Nanobody substitutions against a putative bacterial GTPase-activating protein

The nanobody covered a patch on this putative GTPase-activating protein formed by an N-terminal helix, a neighboring strand and nearby loops, with charged residues from other helices at the rim. All structures and outcomes here came from prediction, and none was measured.

Target sequence: MPFKSVLLELVGSVPGATGAIIADWEGEAVDQVGPMDDYDLRLVGAHKGIILGNLRAMLDRIGEDDLQEVVISTRDTQTLVVPITADYFLVLTGCRRQLLGKARFALQRCVGILKQEIA

Starting nanobody: QVQLVESGGGLVQAGGSLRLSCAASGFTISKYYLYWYRQAPGKEREWVAAIDLDDDATRYADSVKGRFTISRDNAKNTVYLQMNSLKPEDTAVYYCNVVGPSRGREVLDYWGQGTQVTVSA

The predicted pose of the binder on its target:
Amino acid sequence: MPFKSVLLELVGSVPGATGAIIADWEGEAVDQVGPMDDYDLRLVGAHKGIILGNLRAMLDRIGEDDLQEVVISTRDTQTLVVPITADYFLVLTGCRRQLLGKARFALQRCVGILKQEIA
Amino acid sequence: QVQLVESGGGLVQAGGSLRLSCAASGFTISKYYLYWYRQAPGKEREWVAAIDLDDDATRYADSVKGRFTISRDNAKNTVYLQMNSLKPEDTAVYYCNVVGPSRGREVLDYWGQGTQVTVSA
């Protein structure tokens, strides 16, 4: 799959990022890049797929608009999860809190490119 | 023990070419992501180019696409940035960055000291 080059740009554009992964609804990795170990990054993708699916189901039940972004903040890191299409999502992990705006901008650009490549 | 040393910078006329080198010692670059960044005076450091672990993916910033080429020579433990059709806007300090998969307690995220590229009109 020719998505690694787009993920290289994403990770390179966000200082401190530990990984980027494109995954499907069930958390199966489509492609991934970053310093995080491949096994650990696939586990991150799988867990975020489950979370994203539950959030989409909840929003559908209450008649809310489509999910745009999930930010998971821990003491040391931020993880951003954004849908690409109905079937795929993008995870960026290891982001620092003070760089969240930069991460969002880079993610938005990356999602735009990936939508055209996947569609 | 671990070092990254950039070289190949200098003064060049617009339209000219330079090849930057980043020689690594103390580790092998074949297992790592390789990046080039640059920082112009008064601006934030920006990403320029990247190549993945296996050399099967490269990516370039829009401002340099088609003019710059990143490559790796594992035998020489060196990463290169070939810069063609240089413009005054390419004037900056160029930095090599090597990033390894994090395992255990050590994460290899090393930067060189930079090499100056100046492009005159």

Numbering ran sequentially along each chain, without an antibody numbering scheme. In the starting model, the nanobody's Tyr33, Ala50 and Asp52 gathered around target Leu8, while Tyr35, Tyr37 and Trp47 met target Gly12. CDR3 lay along target Pro35. The nanobody's Glu44, Arg59 and Asp62 formed salt bridges with target Lys102, Glu9 and Arg109, respectively. Each design was made from, and compared with, the best design so far.

The first design was Y33F+V99Q. Tyr33, in CDR1, had rested on target Leu8, Val33 and Gly34 and hydrogen-bonded to the Gly34 backbone; Val99, in CDR3, had touched target Pro35. The pair was predicted to destabilize the complex greatly. The nanobody could not be placed reliably, so its new contacts were unknown. Losing the tyrosine hydroxyl or putting a polar amide against proline could each have been responsible.

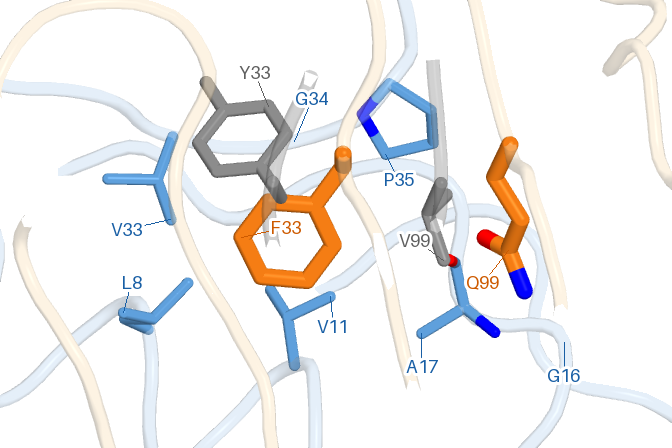
Y33F+V99Q near target Leu8, Val33, Gly34 and Pro35, with old side chains gray, new ones orange and target residues blue. Here and below, any dashes link polar atoms that lie close in one sampled model; the discussion ignores those that don't recur across predictions.

Y35S+S102N changed Tyr35 of CDR1, which lay against target Gly12, and Ser102 of CDR3, whose backbone hydrogen-bonded to that of target Pro35. Predicted binding was sharply reduced, and the binding mode became uncertain. Glycine leaves a flat spot on a helix that a ring can cover, and serine was probably too small to do so, although Asn102 may have contributed.

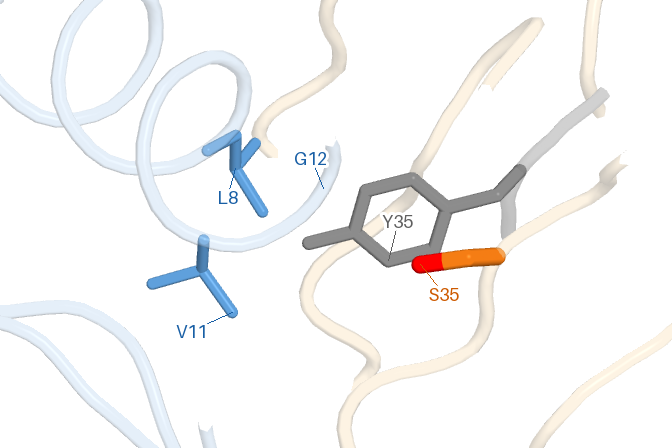
Y35S beside target Leu8, Val11 and Gly12.

Y35L+A57L put leucine in place of both the ring over target Gly12 and Ala57, a CDR2 residue next to target Lys4 and Ser5. The result was a large predicted loss, with no dependable model of the complex. Branched leucine may have been a poor stand-in for a flat ring, or too bulky for the space alanine had occupied.

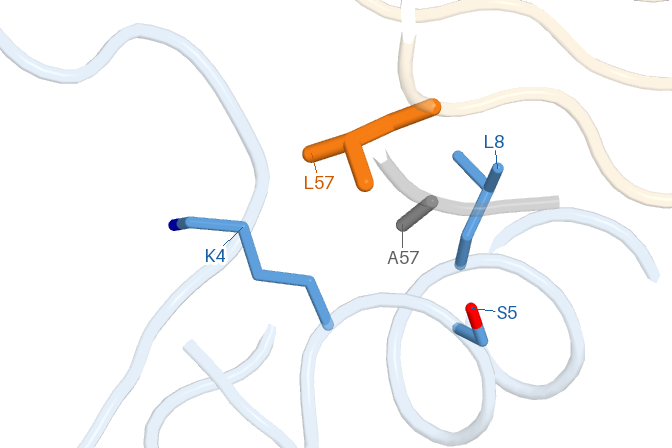
A57L beside target Lys4, Ser5 and Leu8.

In D56Y+V99G, the CDR2 residue Asp56 had only grazed target Lys4, whereas Val99 had leaned on target Pro35. These substitutions were expected to reduce affinity greatly, and the nanobody's position was left unresolved. Glycine removed a nonpolar side chain and may have loosened CDR3, while tyrosine removed a negative charge near the lysine.

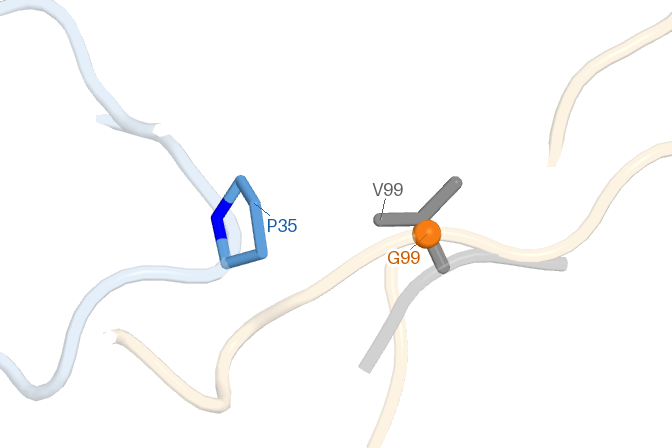
V99G near target Pro35, with the variant laid onto the earlier design's pose.

A50F+A57T enlarged two CDR2 alanines, Ala50 against target Leu8 and Ala57 against target Lys4 and Ser5. Strong destabilization of the complex was predicted, and no reliable arrangement emerged. Crowding was a plausible cause, since a methyl group had already reached the target helix from each position.

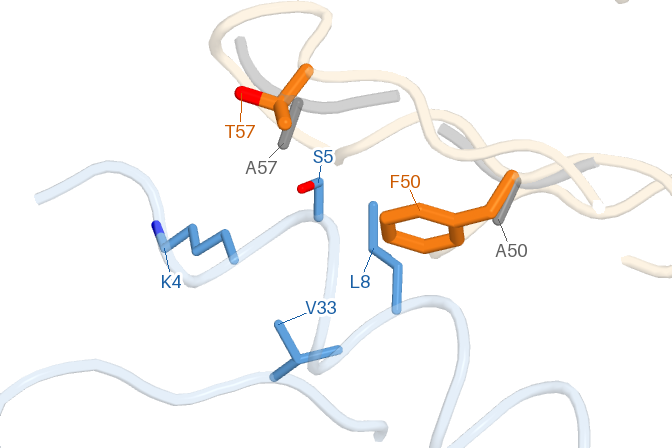
A50F+A57T near target Lys4, Ser5, Leu8 and Val33, with the variant laid onto the earlier design's pose.

P101H+R103Y altered CDR3, where Pro101 had brushed target Pro35 and Met36 and Arg103 had made no lasting contact. Predicted binding fell steeply, leaving the docking in doubt. The sparse original contacts did not explain this, though a change in loop shape was possible.

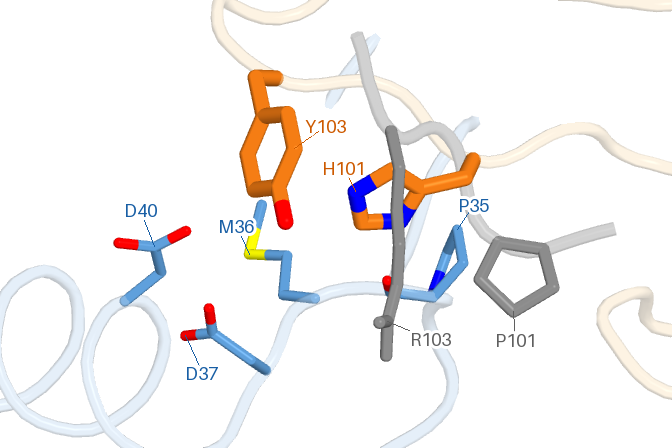
P101H+R103Y near target Pro35, Met36, Asp37 and Asp40.

Y33F+R103D took the hydroxyl from Tyr33, the hydrogen-bond partner of target Gly34, and reversed the charge at Arg103, which had no regular partner. A large loss was predicted, without a trustworthy orientation. Phenylalanine could not supply the side-chain hydrogen bond, but aspartate might also have been unwelcome near a target loop carrying Asp37.

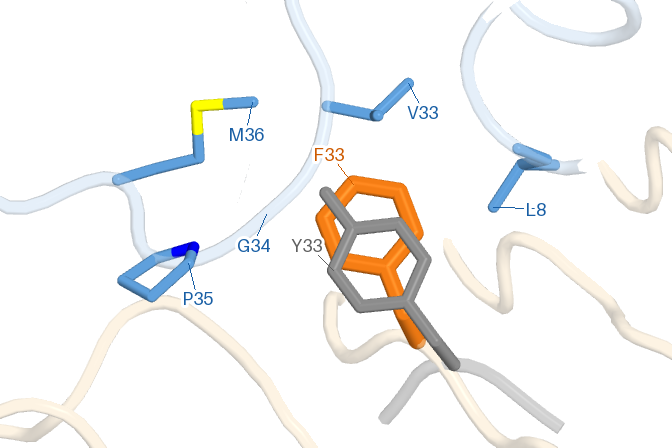
Y33F beside target Leu8, Val33, Gly34 and Pro35.

Y33F+P101L combined the same change beside target Leu8 and Gly34 with replacement of the proline that skimmed target Pro35 and Met36. Expected affinity was much lower, and the nanobody again had no well-defined position. Y33F had now fared badly with three different partners, which suggested that the hydroxyl mattered, although it was never removed alone.

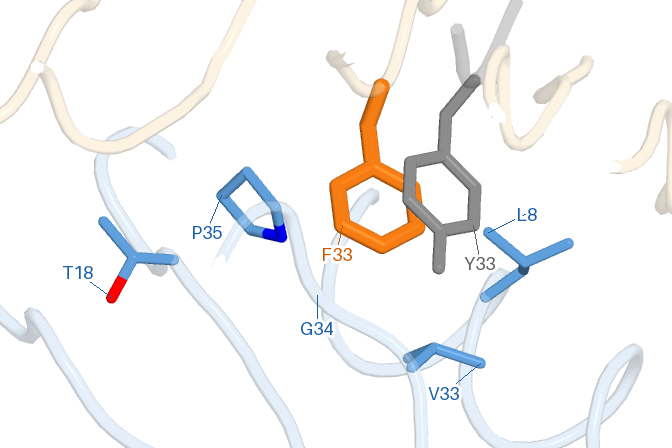
Y33F among target Leu8, Thr18, Val33, Gly34 and Pro35.

Y33R+R59K replaced the ring on target Leu8, Val33 and Gly34, along with Arg59 of CDR2, which had lain along target Ser5 and Val6 and paired with Glu9. This design was predicted to destabilize the complex severely, and its contacts could not be assigned. Arginine at 33 probably suited the nonpolar patch poorly. Lysine at 59 kept the charge but lacked arginine's broad hydrogen-bonding group.

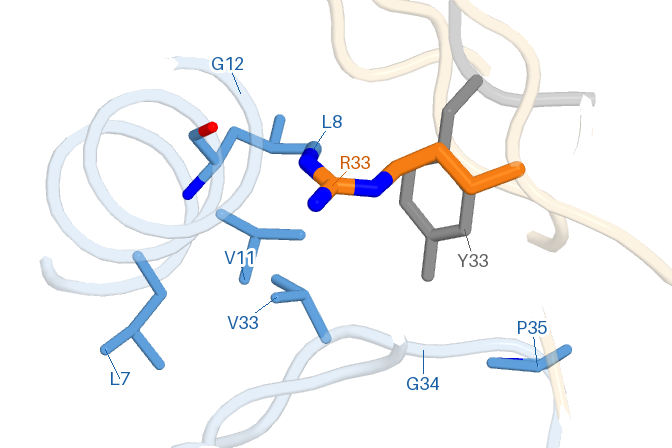
Y33R near target Leu8, Val11, Val33 and Gly34.

P101V+S102V exchanged the lightly engaged Pro101 and its neighbor Ser102, both next to target Pro35. Predicted binding was reduced, and the model of the complex was unreliable. Adjacent beta-branched residues may have disfavored the loop shape that allowed the backbone hydrogen bond from position 102.

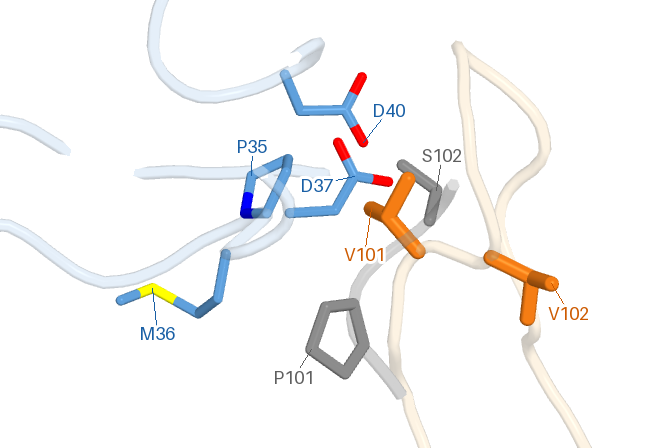
P101V+S102V near target Pro35, Met36, Asp37 and Asp40.

G100I+S102D changed Gly100, at the fringe of target Pro35, and Ser102, whose backbone bonded to that proline. The pair brought a large predicted loss and no settled binding mode. Isoleucine cannot easily adopt many conformations open to glycine, and aspartate added negative charge near an acidic stretch of the target; either could have displaced CDR3.

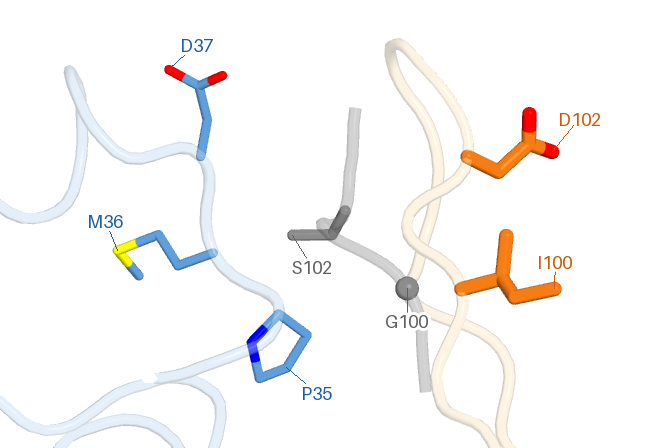
G100I+S102D near target Pro35, Met36 and Asp37, with the variant laid onto the earlier design's pose.

Y35F+I51V trimmed Tyr35, over target Gly12, and Ile51, a CDR2 residue in marginal contact with target Leu8. The substitutions were predicted to stabilize the complex greatly, and both were carried forward in the best design so far. Phe35 still covered Gly12, and Val51 remained at the edge of Leu8. Elsewhere, the nanobody's Tyr33 gained contact with target Pro35, Tyr37 with target Pro15, and Val107 with target Thr18. Keeping the ring while shedding its hydroxyl may have let the surfaces settle closer, but the smaller residue at 51 could also have helped.

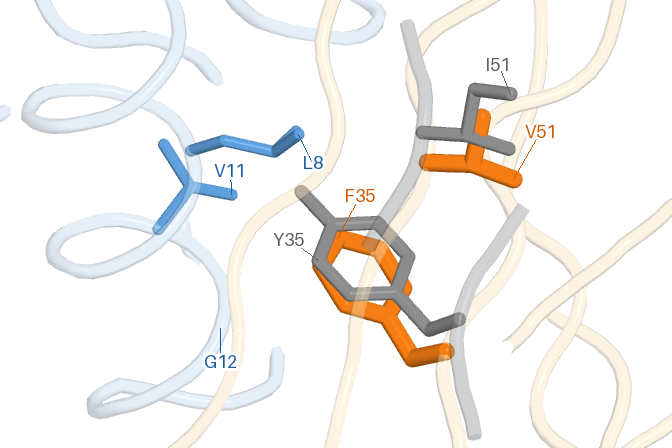
Y35F+I51V beside target Leu8, Val11 and Gly12.

V51I+D52S restored isoleucine at the edge of target Leu8 and shortened Asp52, which had pressed against that leucine. Predicted binding was greatly reduced. Both new residues kept their predecessors' contacts, but Tyr33 drew away from target Pro35, Tyr37 no longer rested on target Gly12, and Arg59 lost a hydrogen bond to target Ser5. These scattered losses suggested that the nanobody had shifted, perhaps because either residue helped shape CDR2.

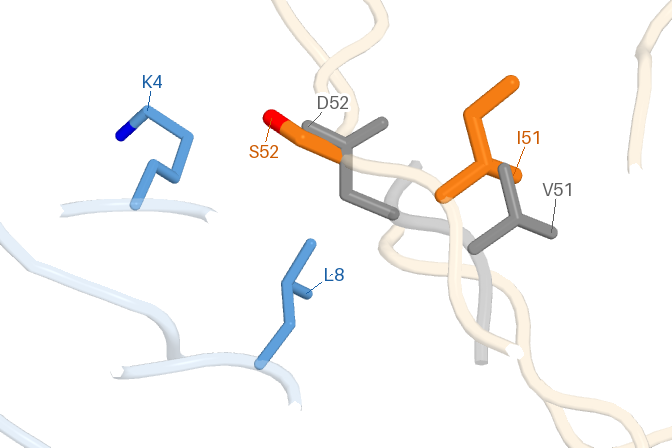
V51I+D52S beside target Lys4 and Leu8.

L53D+P101S changed Leu53 of CDR2, which had no persistent target contact, and Pro101, which only brushed target Pro35. The design was expected to enhance affinity and became the best design so far, with both substitutions retained. Asp53 stayed clear of the target, while Ser101 hydrogen-bonded to the Pro35 backbone through both its main chain and its side chain. Serine offers a backbone NH and a small hydroxyl, both absent from proline, which plausibly explained the gain. An indirect effect of Asp53 could not be excluded.

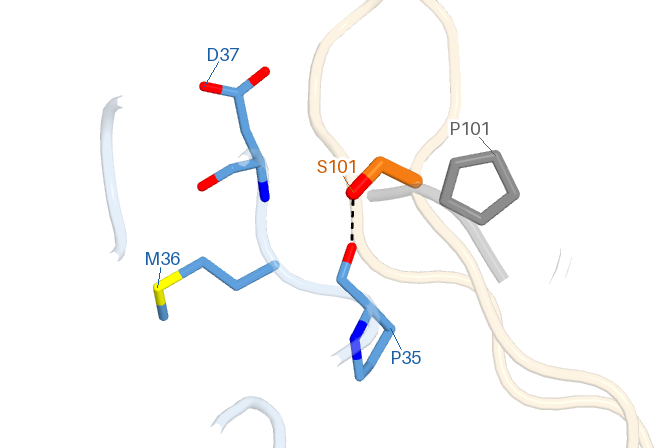
P101S beside target Pro35, Met36 and Asp37.

Y33F+D52S altered two residues touching target Leu8, with Tyr33 also spanning target Val33 to Pro35 and bonding to Gly34. A steep loss was predicted, and the nanobody could no longer be located with confidence. Each substitution had already appeared in a poorly faring design, and the substitutions carried forward did not appear to compensate for them.

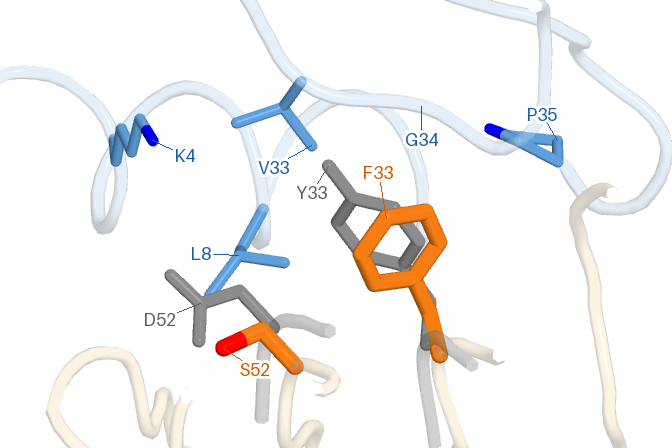
Y33F+D52S near target Leu8, Val33, Gly34 and Pro35, with the variant laid onto the earlier design's pose.

F35Y+D52S returned the hydroxyl to the ring over target Gly12 and replaced the aspartate against target Leu8. The combination was predicted to destabilize the complex heavily, leaving the interface undefined. This fitted a preference for phenylalanine at 35, but D52S had accompanied a large predicted loss wherever it appeared and might have sufficed alone.

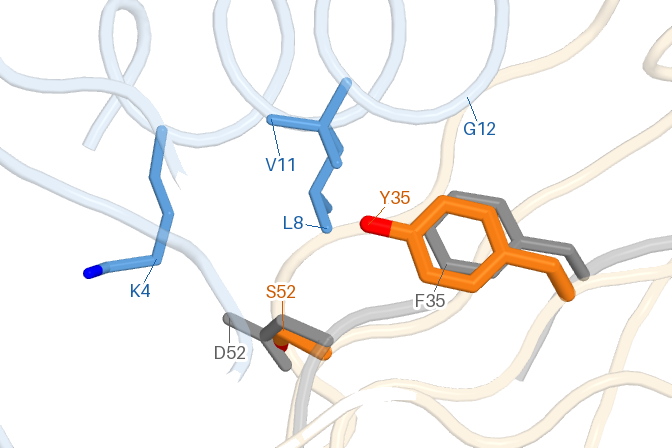
F35Y+D52S near target Lys4, Leu8, Val11 and Gly12.

Y33N+G100T replaced Tyr33, on target Leu8 and Val33 to Pro35, and Gly100, in faint contact with that proline. Expected affinity dropped sharply, and no credible placement remained. Asparagine could donate a hydrogen bond but probably lacked tyrosine's reach and nonpolar surface, while threonine may have constrained CDR3.

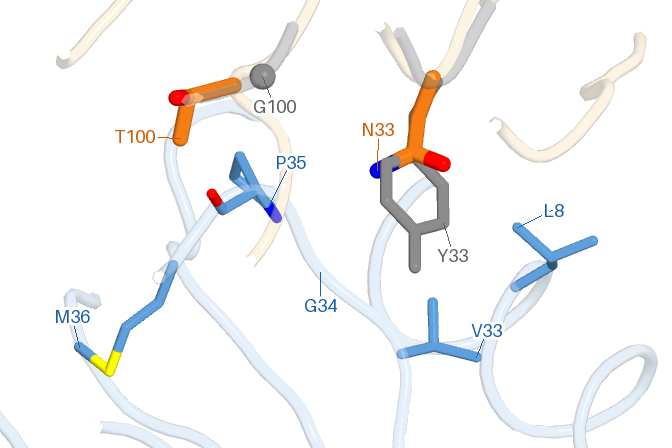
Y33N+G100T near target Leu8, Val33, Gly34 and Pro35, with the variant laid onto the earlier design's pose.

Y33W+T58F introduced larger side chains at Tyr33, the partner of target Gly34, and at Thr58, a CDR2 residue grazing target Ser5 and Leu8. The predicted loss was large, and the geometry of the complex was uncertain. Tryptophan would place its hydrogen-bond donor differently from tyrosine, and either new ring might have been too big for its surroundings.

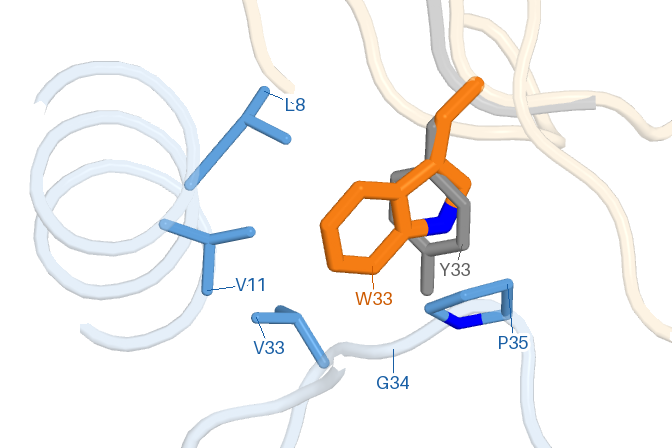
Y33W beside target Leu8, Val11, Val33, Gly34 and Pro35.

T58N+S101N changed Thr58, lightly touching target Ser5 and Leu8, and Ser101, hydrogen-bonded to target Pro35. Predicted binding was reduced. Asn58 kept the same light contacts, whereas Asn101 lay against Pro35 without serine's hydrogen bonds. The nanobody's Tyr33 and Val99 also lost contact with that proline, although Phe35 gained target Val11. The longer side chain at 101 probably fitted the target backbone less well, though it was not tested alone.

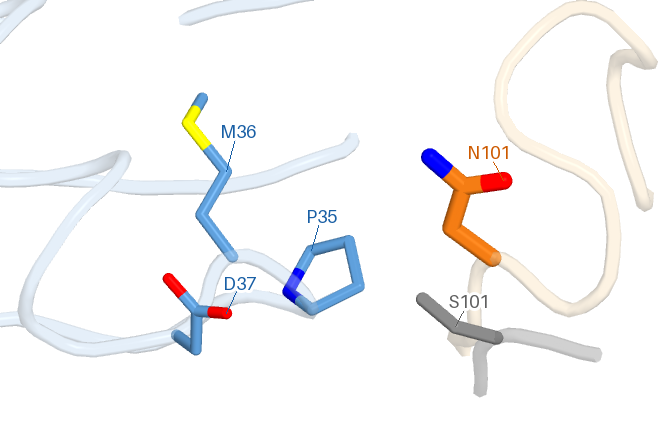
S101N beside target Pro35, Met36 and Asp37.

The best design overall was Y35F+I51V+L53D+P101S, a large predicted gain over the start with a confidently modelled interface.

Final nanobody: QVQLVESGGGLVQAGGSLRLSCAASGFTISKYYLFWYRQAPGKEREWVAAVDDDDDATRYADSVKGRFTISRDNAKNTVYLQMNSLKPEDTAVYYCNVVGSSRGREVLDYWGQGTQVTVSA

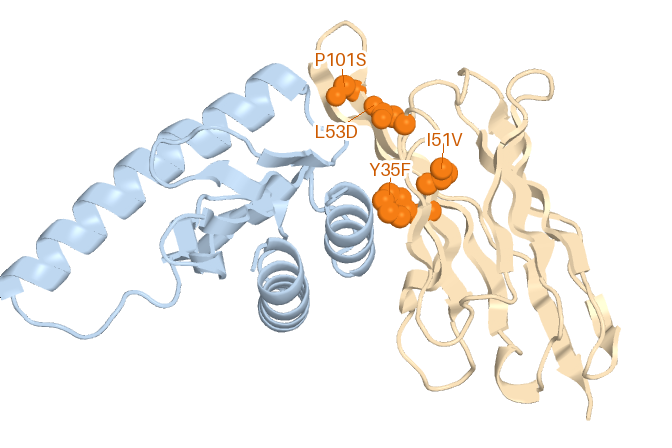
The whole final complex, with the target pale blue, the nanobody pale orange and the side chains that differ from the start as orange spheres.

Against this target, the predictions favored a close fit over Leu8 and Gly12, together with hydrogen bonds to the backbone at Gly34 and Pro35. On the nanobody, that meant tyrosine at 33, supplying both a ring and a hydroxyl, and phenylalanine at 35, flanked by Tyr37 and Trp47. Against the target helix, they favored keeping small alanines at 50 and 57, along with Val51 and Asp52. In CDR3 they favored flexible Gly100, a small hydrogen-bonding serine at 101, and nonpolar Val99 and Val107 against target Pro35.

Complementary charges lined the rim of the final model, where the nanobody's Arg59, Glu44, Asp62 and Arg105 paired with target Glu9, Lys102, Arg109 and Asp40, respectively. Of those four, only Arg59 was ever varied.

The predictions argued against replacing Tyr33, losing the ring at 35, adding bulk at 50 or 57, putting serine at 52, or placing larger side chains at 100 to 102. Because substitutions always came in pairs, each of these single-position preferences remained an inference.